Refining a minibinder against a Paenibacillus VOC domain protein

A tryptophan, set in a strand among other nonpolar side chains, marks the binding site on our target, a VOC domain-containing protein from Paenibacillus. Facing it is a helical minibinder of 65 residues. Each candidate alters the working design, the best version so far, and is compared with it. All structures and effects described here come from computation, not experiment.

Target sequence: MMNEKEATLIKPELGGYFLYVRDLKKAIQMYCSLFEFPVKEEEVLFGHLYFMPNGIIIDSNDMEGRPIPEWLPVSLKLSTTDINTAFNYVQELGFNIVYGIDRSPIVSWFLFKDPDGNTLMMCEDHK

Starting binder sequence: DSELLKKANISLPELTDRFLSEHAAAVLANGGKQSKEQRREFKLNFAKKIFGDDYKDAYEEFFPN

Backbone model:
């Protein structure tokens, strides 16, 4: 924030987003690579928390023994400047494509998921 | 600006995000698959919902096959 606003009861900025995973080390590697962040293993807290610079909190707490869902709604919408490169990149990182690139004049997008069933959307806005 | 967007009282970002939300849900409900005909049908029905009688023009402008 460049300017401080008056305090409100509930701040409008998100404090973070919990992304629940089963294999913490694997998820850290996948998501740090996805966003091109360096992996800093010393920043794992309490054996189950990892804070990425973009506000995503990778968390393995209470995930052991939970079945992997077959289908979840989209939980995160990501942006790219090149949908074709992003499509190949997420597959190289170990994400699975759920729905291949859908192209239109206003937006191109695809759906993919991580090993824990978290479903993500990648978008390239053409405006 | 598109005359269709003005008439429907919706911005392009709003249209885009609504389209993405509803289209992704339809694809996921169908196991991550959508045939060309299913895609066309979804887009036409979506355009009818947003643009009413102008749906054919909206389909051609925003969602052509």
């Amino acid at each position: 924030m460049m300017n401080e606003k008056e305090a409100t009861l509930i701040k409008p900025e998100l404090g973070g987003y919990f992304l629940y995973v089963r294999d913490l080390k694997k998820a850290i590697q996948m998501y740090c690579s996805l966003f091109e962040f360096p992996v800093k293993e010393e920043e794992v807290l309490f054996g189950h928390l990892y804070f990425m610079p973009n506000g995503i909190i990778i968390d393995s707490n209470d995930m052991e023994g939970r079945p992997i869902p077959e289908w979840l709604p989209v939980s995160l919408k990501l942006s790219t400047t090149d949908i074709n490169t992003a499509f190949n990149y997420v597959q190289e990182l170990g994400f699975n494509i759920v729905y291949g690139i859908d192209r239109s004049p206003i937006v191109s997008w695809f759906l993919f998921k991580d090993p824990d069933g978290n479903t993500l959307m990648m978008c390239e806005d053409h405006k | 600006d598109s005359e269709l967007l003005k008439k429907a009282n919706i911005s392009l970002p709003e249209l885009t995000d609504r389209f993405l939300s509803e289209h992704a849900a339809a694809v996921l409900a169908n196991g991550g698959k959508q045939s060309k005909e299913q895609r066309r049908e979804f887009k036409l029905n979506f355009a009818k919902k947003i643009f009413g009688d102008d749906y054919k023009d909206a389909y051609e402008e925003f969602f052509p096959n």

The first candidate combines L28A and G32I. Leu28, in the binder's second helix, lies against the target's Trp71, Pro73, Leu111 and Thr119 and has a backbone hydrogen bond with Trp71. Gly32, in a loop, only grazes the target's Val98 and Tyr99. The model says the pair leaves the interface about as strong as before. Ala28 keeps only the packing against Trp71, and Ile32 finds no lasting partner. The leucine's wider reach seems dispensable, but with no gain the working design stands.

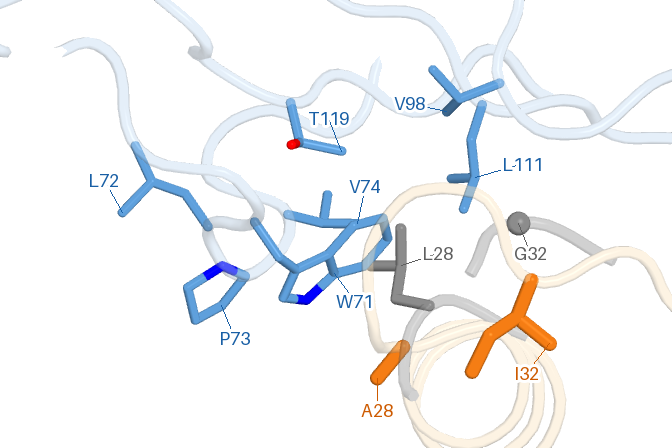
L28A and G32I near the target's Trp71, Pro73, Val98 and Leu111, with old side chains gray, new ones orange and target residues blue. These views use one predicted model apiece and draw its polar contacts as dashes; the text goes by what most predictions agree on, which may be fewer bonds.

Next come T16Y and G32L. Thr16, in the second helix, rests against the target's Val107, while Gly32 sits at the fringe. In this variant, the predicted interaction is weakened. The model cannot place the binder reliably, so there are no contacts to interpret. A rigid aromatic ring may fit poorly at position 16, but the leucine could also be responsible. Both are dropped.

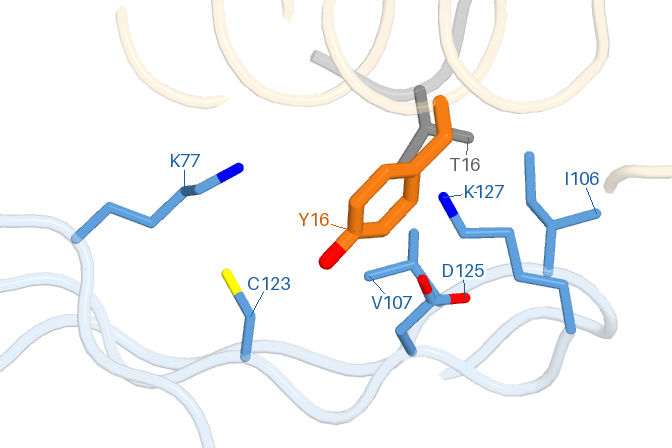
T16Y beside the target's Ile106, Val107 and Asp125.

Q34S shortens a binder loop residue that hydrogen-bonds to the target's Tyr99. With this substitution, the complex is predicted to hold much as before. Ser34 touches the tyrosine without bonding to it, which suggests that this hydrogen bond is worth little. The working design keeps glutamine.

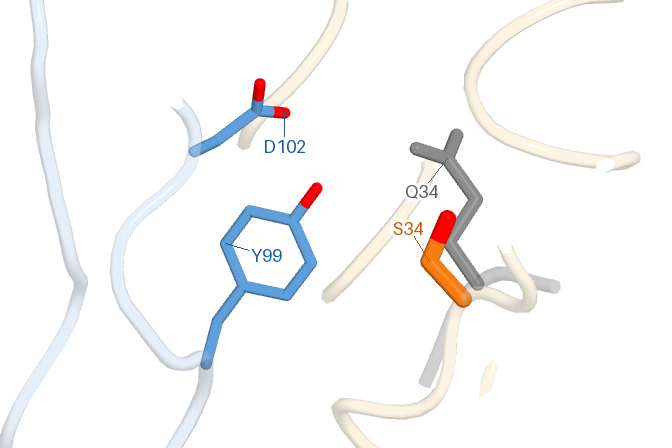
Q34S with the target's Tyr99 and Asp102.

L4K changes a first-helix residue with no regular target contact, and it comes with T16V, which replaces the threonine next to the target's Val107. Engineered into the working design, they preserve predicted binding. Lys4 stays clear of the target, while Val16 touches both Ile106 and Val107. Valine is nearly the same shape as threonine, and the added nonpolar contact apparently offers little. Neither is adopted.

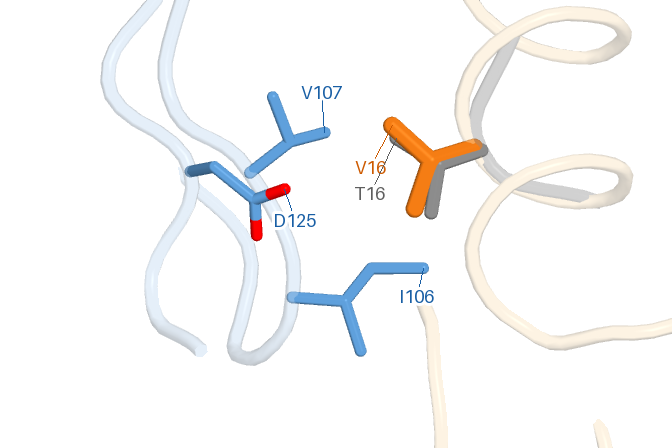
T16V with the target's Ile106, Val107 and Asp125.

Another candidate pairs L20W with Q34E. Leu20, in the second helix, nestles among the target's Val107, Trp109, Met121 and Cys123, and Gln34 bonds to its Tyr99. The variant's predicted affinity decreases, and no dependable binding arrangement emerges. Tryptophan may be too large for the space that leucine fills, although the new charge at position 34 cannot be excluded. The candidate is set aside.

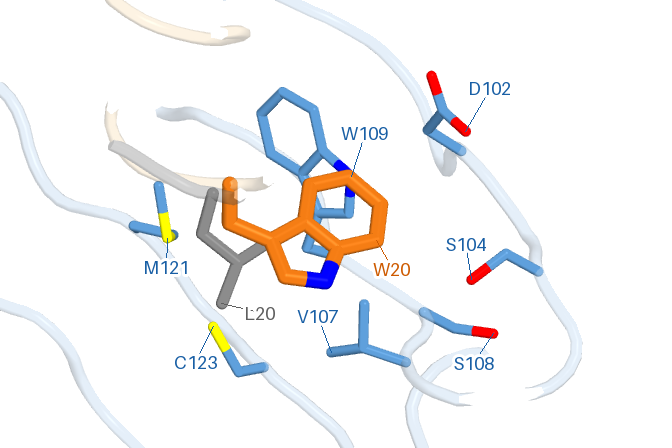
L20W, overlaid on the working design's pose, among the target's Val107, Trp109, Met121 and Cys123.

T16R puts a long, positive side chain in place of the threonine against the target's Val107. The variant is predicted to bind more tightly than the working design. Arg16 lies along the target's Ile106, Val107 and Asp125, forms a salt bridge with Asp125, and hydrogen-bonds to the backbone of Ile106 and His126. The binder's Leu15 also comes to rest against Ile106. Arginine probably suits this spot because its flexible stem covers nonpolar surface while its charged tip reaches polar partners beyond the range of threonine or valine. T16R enters the working design.

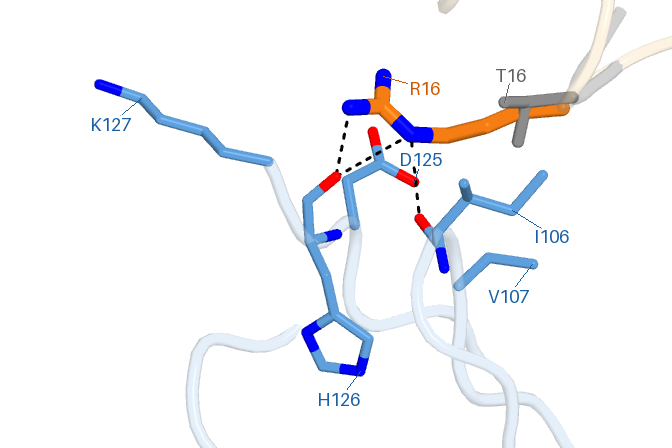
T16R with the target's Ile106, Val107, Asp125 and His126.

P64A and N65D alter the binder's tail, where Pro64 leans on the target's Pro105 and Asn65 has no consistent partner. The model says they strengthen the interface greatly. Yet Ala64 only brushes the target's Arg103, Ser104 and Pro105, and Asp65 only brushes Arg103. The clearer gains lie elsewhere on the binder: Arg39 settles against the target's Asp102, Lys43 hydrogen-bonds to the backbone of Arg103, and the backbone of Phe62 bonds to Ser104. Removing the rigid proline may let this region seat better, and a negative charge may suit the vicinity of Arg103. Their shares cannot be separated, and both are carried forward.

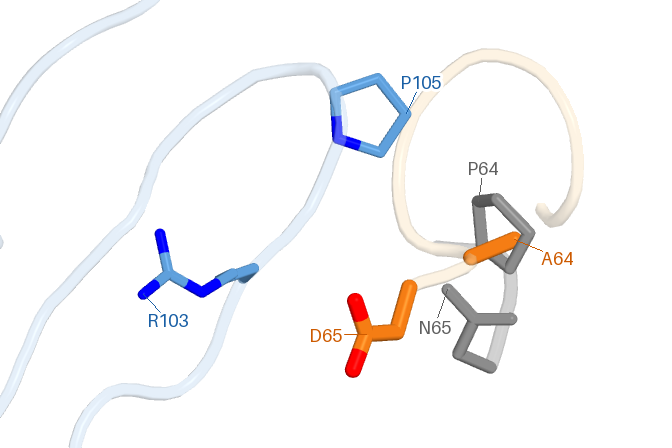
P64A and N65D near the target's Arg103 and Pro105.

R16T restores threonine in place of the arginine that bridges to the target's Asp125, while E61K reverses a fourth-helix charge just within reach of its Pro105. In this variant, the computed interaction is weakened. Thr16 touches only Val107, the binder's Leu15 loses Ile106, and Lys61 remains peripheral. Since T16R helped on its own, losing arginine is the likely cause. The working design is unchanged.

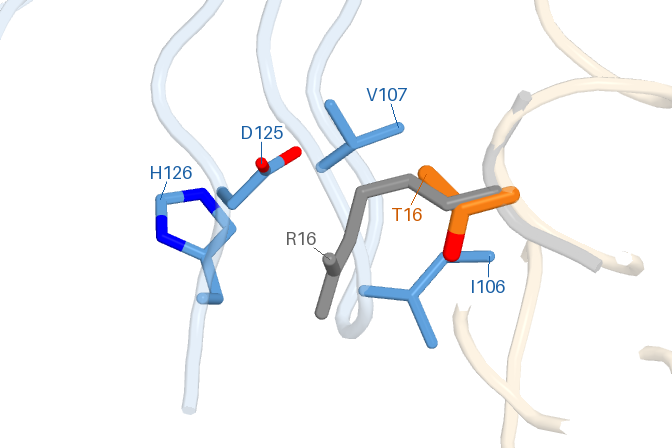
R16T with the target's Ile106, Val107, Asp125 and His126.

R39Y and A64F introduce aromatic rings. Arg39, in the third helix, hydrogen-bonds to the target's Tyr99 and forms a salt bridge with Asp102, while Ala64 skims the target from Arg103 to Pro105. Owing to the pair, the modelled complex weakens sharply. Tyr39 hydrogen-bonds to Asp102 and the backbone of Arg103, and Phe64 just reaches Pro105. However, the binder's Lys43 loses its bonds to Asp102 and Arg103, and Phe62 loses its bond to Ser104. New hydrogen bonds can come at the expense of existing ones, though either ring might be the disturbance here. Both are discarded.

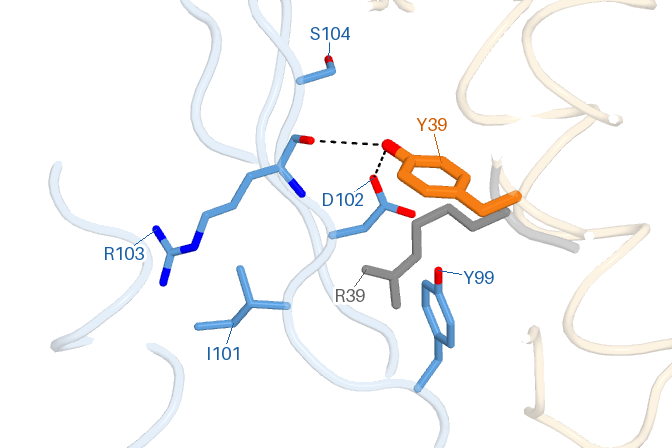
R39Y with the target's Tyr99, Asp102 and Arg103.

L15F enlarges a second-helix residue touching the target's Ile106, and R39K replaces the arginine bonded to its Tyr99 and Asp102. Introduced together, they preserve predicted binding. Phe15 still meets Ile106, and Lys39 merely rests against Tyr99. The binder's Gln34, Lys43 and Phe62 also lose hydrogen bonds, to Tyr99, Arg103 and Ser104 respectively. The contacts do not explain why these losses cost so little. Neither substitution is kept.

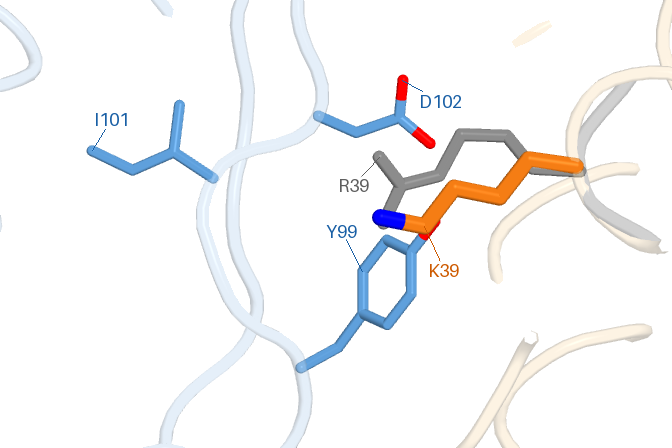
R39K, from the pair with L15F, near the target's Tyr99 and Asp102.

R16Y replaces the arginine that spans the target's Ile106, Val107 and Asp125, and F63D replaces a fourth-helix phenylalanine lying against Ile106. Predicted affinity decreases steeply, and the binder's placement becomes uncertain. Tyrosine cannot form arginine's salt bridge, and aspartate brings a charge to a nonpolar contact. Either could do harm, and the working design takes neither.

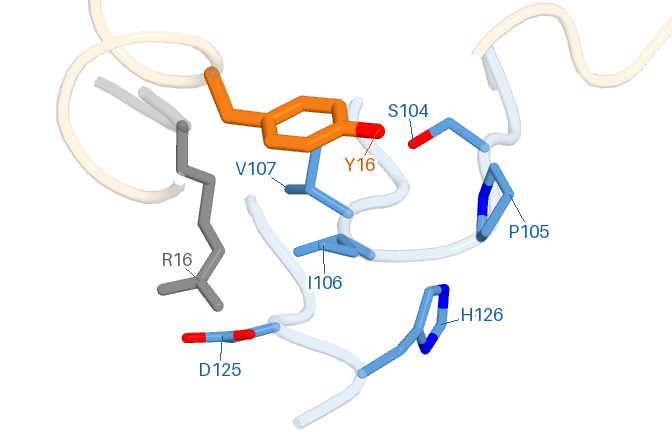
R16Y near the target's Ile106, Val107, Asp125 and His126.

L20K and F62Q make hydrophobic positions polar. Leu20 occupies the patch around the target's Trp109 and Met121, while Phe62, in the fourth helix, covers its Ile106 and makes backbone hydrogen bonds with Ser104 and Ile106. This variant is expected to bind far less tightly than the working design. The model finds no convincing complex. Burying lysine's charge among nonpolar residues is probably costly, and glutamine may cover Ile106 poorly. The pair is rejected.

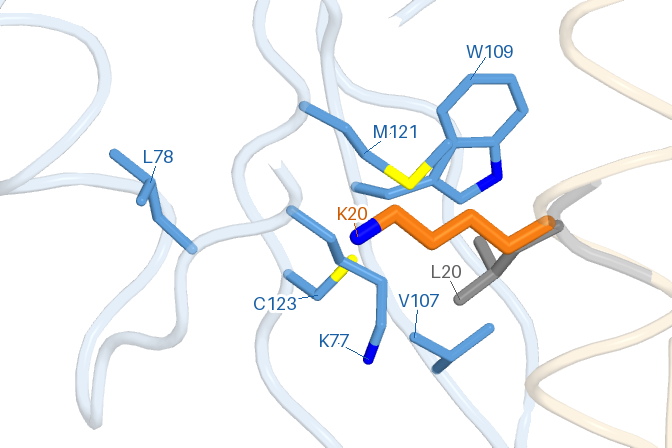
L20K, overlaid on the working design's pose, among the target's Val107, Trp109, Met121 and Cys123.

R16E reverses the charge that pairs with the target's Asp125, and F63L trims the side chain against its Ile106. The model says they weaken the interface severely, leaving no trustworthy pose. Repulsion between glutamate and Asp125 is a plausible reason, but the smaller leucine may contribute too. Arg16 and Phe63 stay.

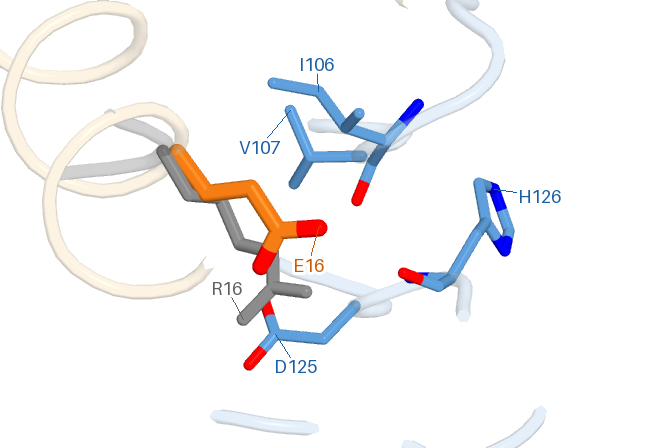
R16E, overlaid on the working design's pose, near the target's Ile106, Val107 and Asp125.

R39K now appears alone, again replacing the arginine bonded to the target's Tyr99 and Asp102. In this variant, the predicted interaction is preserved. Lys39 touches Tyr99 but makes neither the hydrogen bond nor the salt bridge. Those bonds therefore seem expendable, perhaps because the binder's Lys43 also pairs with Asp102. With nothing gained, Arg39 remains.

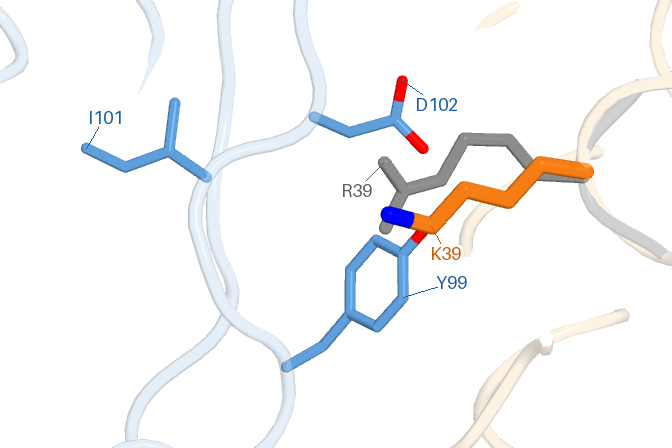
R39K with the target's Tyr99, Ile101 and Asp102.

K43R and K49R both fall in the third helix. Lys43 forms a salt bridge with the target's Asp102 and hydrogen-bonds to the backbone of Arg103, whereas Lys49 has no stable target contact. With these substitutions, the modelled complex strengthens. Arg43 keeps the same partners, and Arg49 stays off the interface. Meanwhile, the binder's Arg39 no longer lies against Asp102, and Phe62 loses its backbone bonds. Arginine's broad tip might engage Asp102 and Arg103 with better geometry, but the contacts do not account for the gain, and neither change is tested alone. Both join the working design.

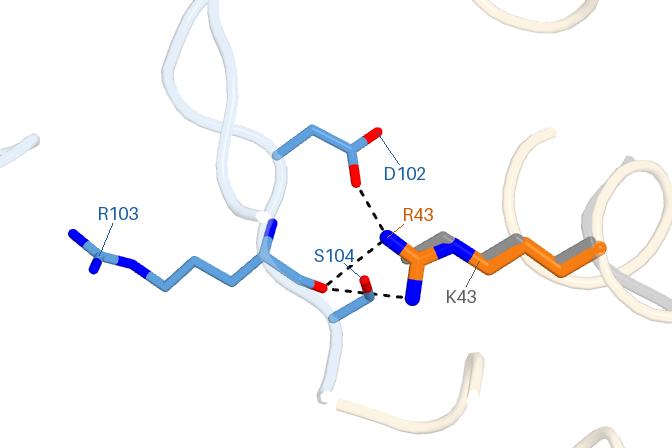
K43R with the target's Asp102, Arg103 and Ser104.

V27T adds polarity to a second-helix residue that rests against the target's Tyr99. Engineered into the working design, it loosens predicted binding. Thr27 still touches the tyrosine, but the binder's Gln34 no longer lies against it. Because threonine resembles valine in shape, the likely cost is a hydroxyl where a methyl group suits the aromatic ring better. Val27 is retained.

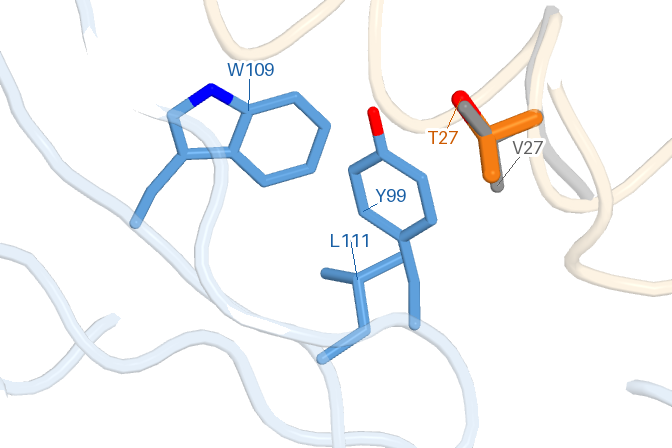
V27T with the target's Tyr99, Trp109 and Leu111.

The best design overall carries T16R, K43R, K49R, P64A and N65D. It is predicted to bind far better than the starting design, and its interface is modelled with confidence.

Final binder sequence: DSELLKKANISLPELRDRFLSEHAAAVLANGGKQSKEQRREFRLNFAKRIFGDDYKDAYEEFFAD

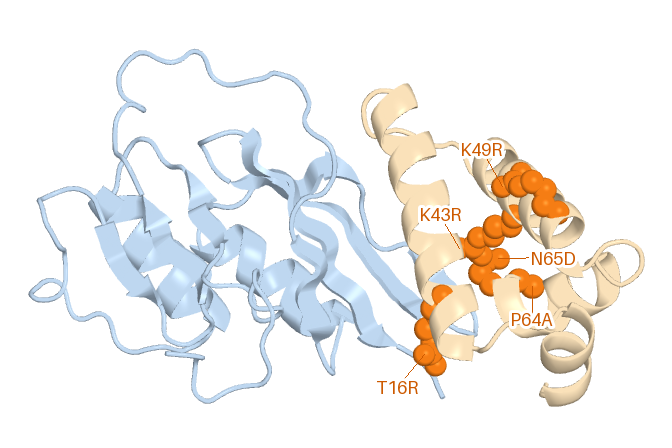
The final complex, with the target pale blue, the binder pale orange and side chains that differ from the start as orange spheres.

For this target, the predictions favor a largely nonpolar helix face with positive charges nearby. The binder's Leu20, His23 and Ala24 cover the target's Trp109 and its neighbors, and Val27 gives Tyr99 a nonpolar partner. The binder's Leu12, Leu15, Phe62 and Phe63 surround the target's Ile106. Arginine at binder position 16 has the clearest individual support, reaching the target's Asp125 and nearby backbone. Arg43 pairs with the target's Asp102, and the binder's Asp17, never varied, pairs with its Lys77. Alanine and aspartate are favored together at binder positions 64 and 65, while positions 28, 34 and 39 tolerate the smaller side chains tried.

The predictions argue against threonine at binder position 27. Less directly, because these changes came in pairs, they also argue against tyrosine or glutamate at 16, tryptophan or lysine at 20, giving up the phenylalanines at 62 and 63, and placing aromatic rings at both 39 and 64.